Q: The target is a leucine-rich repeat domain-containing protein from Aeromonas, possibly a single domain of it: MPSRSGVEIYSWDVKDITPLESISNLEYLGLQCEFTKAPDFSKLKKLKVLKLFWRPKAKTIFSCDELNLLNIVNYPSENLKELNRMSLLRRLQLTSRKIKSLSGIEELSSLSILDLADCPKLEDLSGIDKCQQIEIVEIENCKRVYDIAILSELKNLKKN

The binder is a nanobody, numbered sequentially along its chain, that starts as: DVQLVESGGGLVQAGGSLRLSCAASGFTISRNDMYWGRQAPGKGREWVSGIFAGIDYTAYASSVKGRFTISRDNAKNTLYLQMNNLKPEDTALYYCAKQERSSGRFIHYWGQGTQVTVSS

Structure prediction before any mutation:
């Protein structure tokens, strides 16, 4: 049976996470630390679930095209175009002081769950209608998103 | 109010088994990422296992791989950890946890824990 290996690093004292590169079967990684040295995350070929507080050295996560779940605190981009390779991503969860639009979401062809919290610059949900496979949308404290009528165009949206 | 109440701990001989339960209230367990963690005396908390909402996926720390199984009963809103072939190194206070959303910080909520003691 395949091994399912996971690691969490929740320590603000850890600055160098390059040793994670030696865990080739790593499938889950949770990071809340102020790392300044990191591996090339795309070399973690089995990584399916990634949760992190954004750090500048995390940029290579955008080359992790096998991810099923991505959770980013303080997502750094103004849109979702950085995620365009993640065609297997089923769940996206983020907070972001930067994101202004969902442009790029159309490339997330497997996306089932979208969870947006604390995105004060997000202007609207334009583009979400191109992800007809979405079943759950959660939006919390996104002050510029007034009109959610576009969600009625999502045929698979589950009521909760 | 989010509450997590662990039970099922105890004293067991090496090679034995225990099943831990975590009764959740104030939220729906099936819609949230749920974890088991543990803390041995004099050590920091160690992540043990996770089950991830919305995808069919569970994961384990290498130290417990093949011996522990995380599961949930959505009707009872309860998380489980089946622990087999227990070793003295597994002695710890075991917690279940719920991941919380936070702008600027990644916070887990933890229950009070249930003690597991494995004698040689």

Where does it sit?

A: It lies across the target's strands and adjoining loops. That surface offers aromatic and aliphatic side chains such as Tyr10, Tyr28, Val49 and Leu69, basic ones such as Lys51 and Arg91, and acidic ones such as Glu8, Asp115 and Glu140. Every structure and outcome here reflects a computed view of the interface, with no laboratory measurement behind it.

Q: What happens with binder Thr58 to Gln, in CDR2?

A: Predicted affinity is about the same, so the parent sequence, meaning the best design so far, stands. Thr58 only grazes target Arg4, and glutamine finds no steady partner.

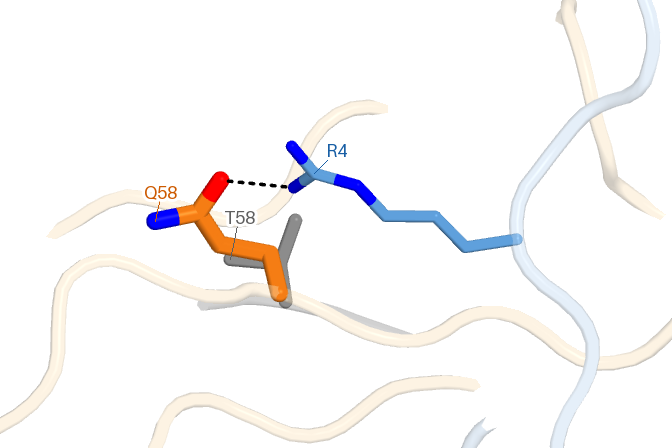
Thr58 to Gln beside target Arg4, with the old side chain gray, the new one orange and target residues blue. Only one of the repeated predictions is pictured each time, with dashes for its possible hydrogen bonds; the text counts only contacts that most of the models share.

Q: And its neighbor, Tyr57 to Phe?

A: This mutant is expected to be a stronger binder and becomes the parent sequence. Removing the hydroxyl costs a hydrogen bond to target Glu27, but the ring still rests against Glu27, Lys48 and Val49 and now reaches Arg4 and Tyr28. Binder Ala59 also gains contact with target Arg4. The site seems to value close packing above that hydrogen bond.

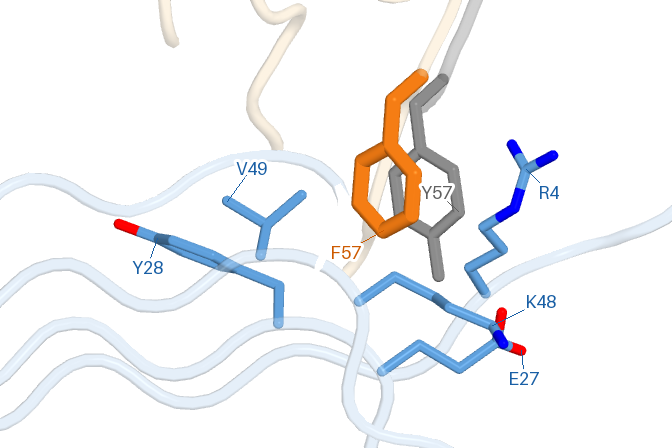
Tyr57 to Phe among target Arg4, Glu27, Tyr28, Lys48 and Val49.

Q: What about Ala53 to Gln, also in CDR2?

A: Expected binding hardly moves, and alanine stays. Either residue hydrogen-bonds to target Arg91 through its backbone, which may be why the side chain matters little.

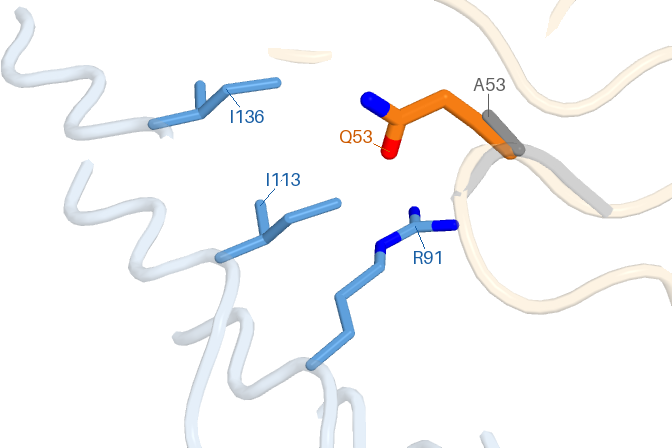
Ala53 to Gln with target Arg91, Ile113 and Ile136.

Q: How does Gly104 to Lys, in CDR3, fare?

A: It is predicted to be neutral and is not kept. Glycine brushes target Val73, while lysine makes similarly faint contact with Trp12 and Phe53, and its charge finds no salt bridge.

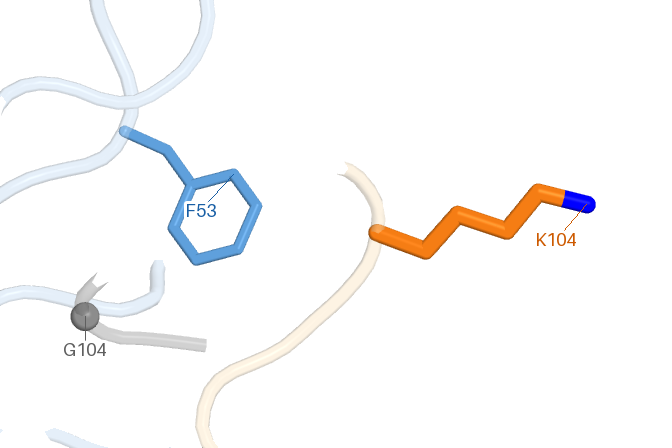
Gly104 to Lys near target Phe53, with the old binder laid onto the new pose.

Q: What does Ala59 to Lys do in CDR2?

A: Predicted affinity falls sharply, so alanine remains. Its methyl group fits against target Arg4 and Tyr28. Lysine keeps the Tyr28 contact and forms a salt bridge with target Glu8, but binder Tyr60 loses its backbone hydrogen bonds to target Arg4 and Gly6, and binder Trp47 comes off Tyr28. The long side chain probably pries the backbones apart, at a cost the salt bridge cannot repay.

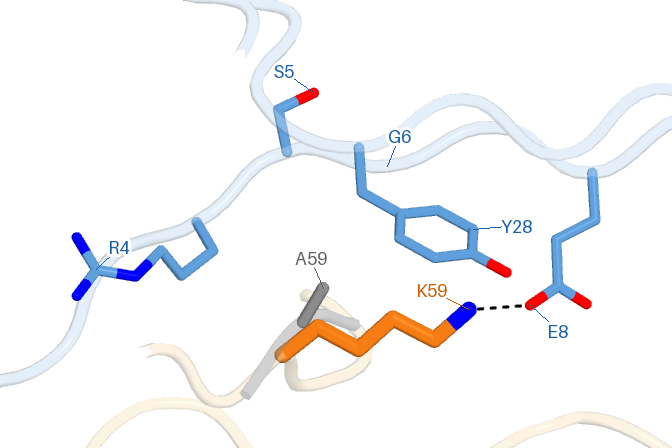
Ala59 to Lys with target Arg4, Ser5, Gly6, Glu8 and Tyr28.

Q: And Phe52 to Tyr, in the same loop?

A: That is a predicted loss, and the edit is dropped. Phenylalanine nestles among target Tyr28, Val49, Lys51 and Leu69, whereas tyrosine holds only Tyr28 and Lys51. A polar hydroxyl plausibly sits poorly by the greasy valine and leucine.

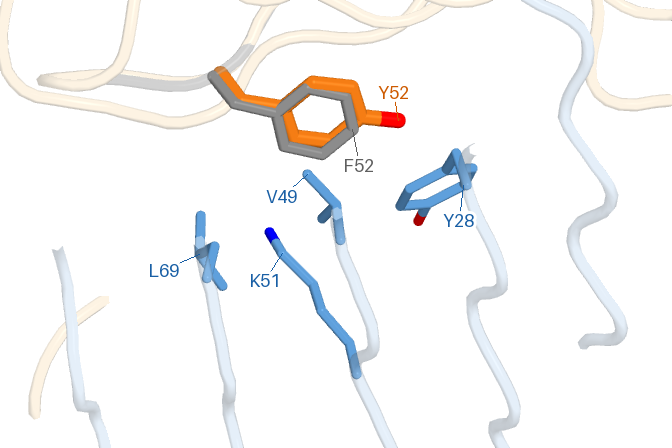
Phe52 to Tyr among target Tyr28, Val49, Lys51 and Leu69.

Q: What about Arg31 to Gln, in CDR1?

A: Modelled affinity holds level, leaving the parent sequence as it is. In that parent, arginine only skims target Ile136, Glu138 and Asn160, so there is apparently little to lose. Glutamine just brushes Asn160.

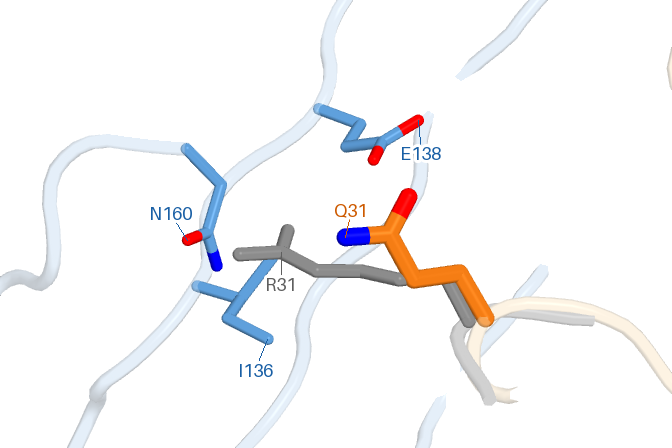
Arg31 to Gln near target Ile136, Glu138 and Asn160.

Q: What comes of Arg101 to Gly, in CDR3?

A: No real change is predicted, and arginine stays. Its salt bridges to target Asp115, Glu138 and Glu140 vanish, while a backbone hydrogen bond to Gln93 survives. Elsewhere, binder His108 gains a hydrogen bond to target Glu8, and binder Trp110 meets target Tyr10. These may compensate, or the bridges may be worth little once the cost of stripping water from the charges is paid.

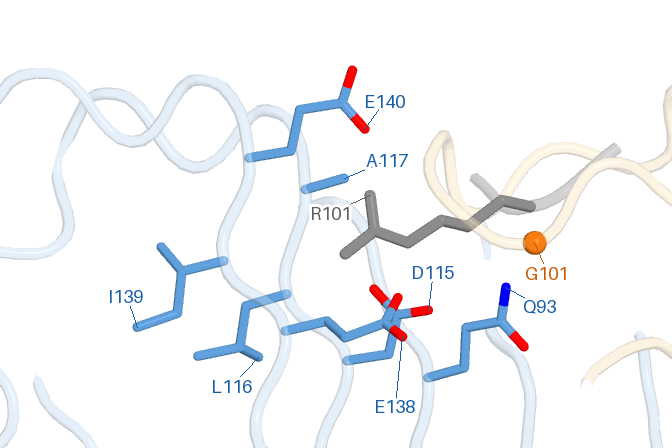
Arg101 to Gly with target Gln93, Asp115, Glu138 and Glu140.

Q: How about Phe52 to Trp?

A: The mutant is expected to bind about as well, so phenylalanine is retained. Tryptophan preserves the packing with target Tyr28, Val49 and Leu69, though it loses Lys51, as does the salt bridge from binder Asp33. A larger ring seems tolerable while it covers the hydrophobic patch.

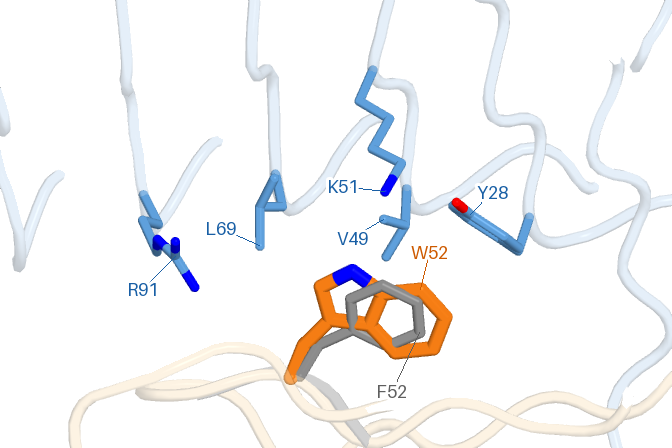
Phe52 to Trp among target Tyr28, Val49, Lys51, Leu69 and Arg91.

Q: And Gly104 to Tyr?

A: Predicted affinity rises, and Tyr104 joins Phe57 in the parent sequence. Where glycine grazes target Val73, tyrosine lightly touches Phe53, Val73 and Arg97. Such faint contacts do not explain the gain, or why lysine brings none.

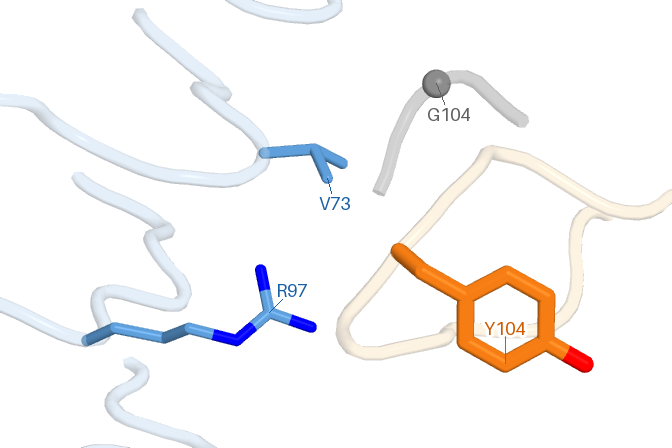
Gly104 to Tyr near target Val73 and Arg97, with the old binder laid onto the new pose.

Q: What about Ser103 to His, next door?

A: The prediction is essentially unchanged, and serine stays. Both residues lie against target Asp118. Histidine adds a hydrogen bond to it but gives up the backbone hydrogen bond to target Thr95, perhaps an even trade.

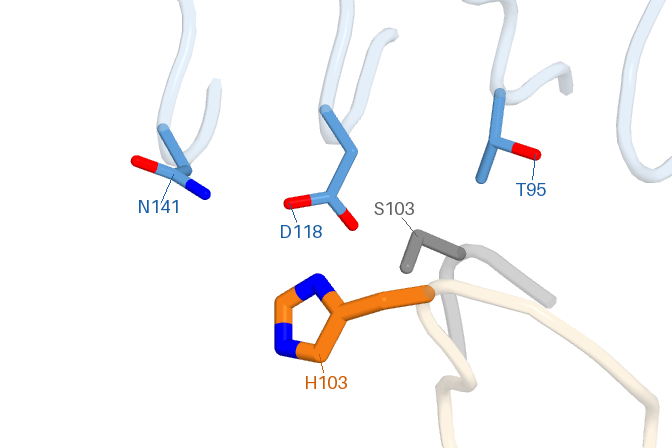
Ser103 to His with target Thr95, Asp118 and Asn141.

Q: How does His108 to Arg, further along CDR3, fare?

A: It is predicted to strengthen binding and is carried forward. Histidine simply leans on target Tyr10. Arginine keeps that contact, hydrogen-bonds to Tyr10 and forms a salt bridge with target Glu8. Its reach and positive charge appear to suit this pair, even though the links from binder Arg31 to target Glu138 and from binder Gln99 to target Lys51 are lost.

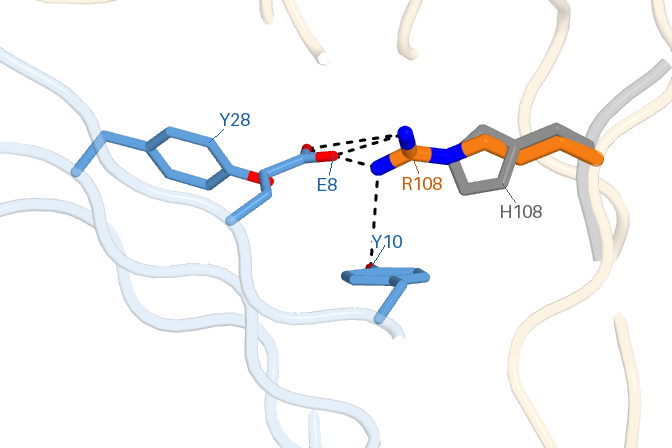
His108 to Arg beside target Glu8, Tyr10 and Tyr28.

Q: What does Asp33 to Asn do in CDR1?

A: This mutant is expected to be a weaker binder and is set aside. Aspartate forms salt bridges with target Lys51 and Arg91, while the similarly sized but neutral asparagine only hydrogen-bonds to Gln93. Binder Arg108 also ends up near the like charge of target Lys51. The negative charge is probably what this basic spot needs.

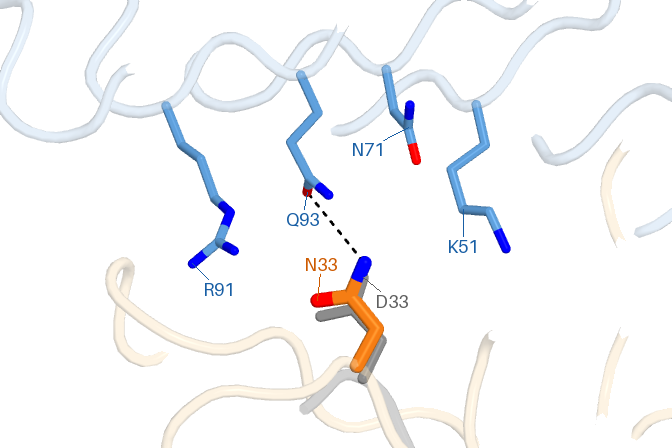
Asp33 to Asn with target Lys51, Asn71, Arg91 and Gln93.

Q: And Thr58 to Gln on the current parent sequence?

A: Again the predicted effect is negligible, and threonine remains. Either side chain makes only glancing contact with target Arg4.

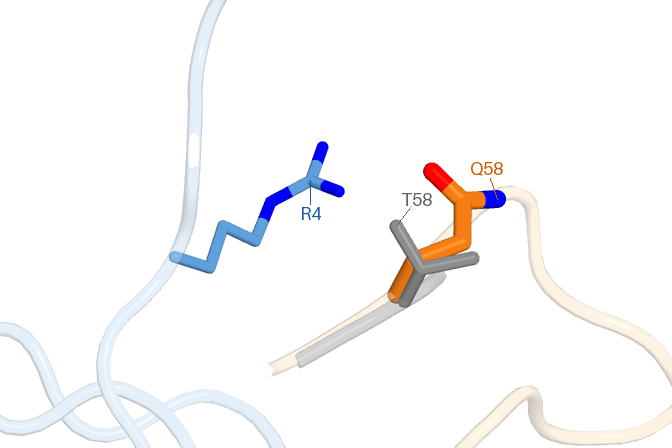
Thr58 to Gln beside target Arg4.

Q: What happens with Ser103 to Gly?

A: Computed affinity stays about where it is, so the edit is not adopted. Glycine keeps the backbone hydrogen bond to target Thr95 and replaces serine's packing against Asp118 with a backbone hydrogen bond. Together with histidine, this suggests a tolerant position.

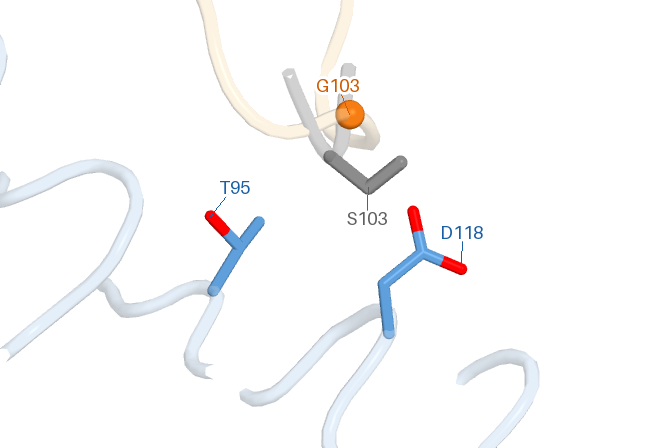
Ser103 to Gly with target Thr95 and Asp118.

Q: And Phe52 to Val?

A: The edit is predicted to weaken binding, and phenylalanine stays. Valine touches target Tyr28 and Leu69 but no longer Val49 or Lys51, so it is probably too small to span the patch. Both valine and tyrosine lose Val49, which the tolerated tryptophan keeps.

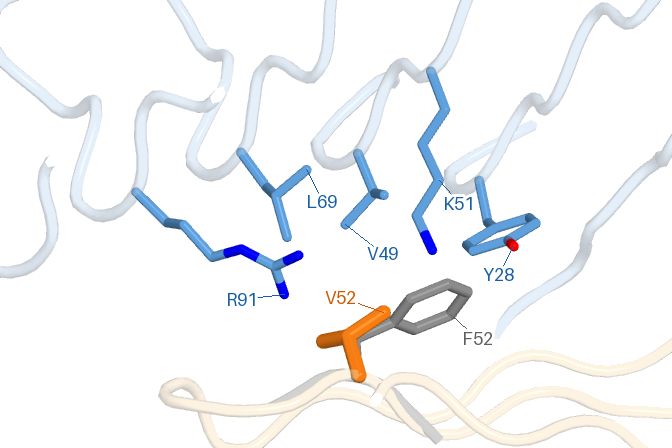
Phe52 to Val among target Tyr28, Val49, Lys51, Leu69 and Arg91.

Q: Which design comes out best overall?

A: The one combining Tyr57 to Phe, Gly104 to Tyr and His108 to Arg, which is expected to be a far stronger binder than the start and has a confidently predicted interface: DVQLVESGGGLVQAGGSLRLSCAASGFTISRNDMYWGRQAPGKGREWVSGIFAGIDFTAYASSVKGRFTISRDNAKNTLYLQMNNLKPEDTALYYCAKQERSSYRFIRYWGQGTQVTVSS

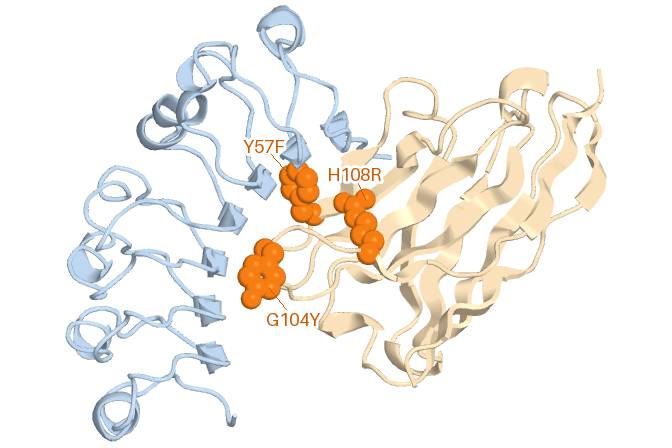
The final complex, with the target pale blue, the binder pale orange and side chains that differ from the start as orange spheres.

Q: What does this target want from a binder?

A: The predictions favor hydrophobic rings in CDR2: phenylalanine or tryptophan at 52, over target Tyr28, Val49 and Leu69, and phenylalanine at 57. They favor a small residue at 59, beside the backbone pairing of binder Tyr60, an acid at 33 for target Lys51 and Arg91, and arginine at 108 for target Glu8 and Tyr10. Tyrosine is preferred at 104 for unclear reasons. Binder Trp47 and Phe106 also pack broadly, though no mutant tests them.

The predictions disfavor a hydroxyl on the ring at 52 or 57, valine at 52, neutralizing Asp33 and, above all, lysine at 59. The edits at 31, 53, 58, 101 and 103 matter little. A salt bridge alone is therefore a poor guide to predicted affinity: those at 101 appear dispensable, and the one at 59 comes with a large loss.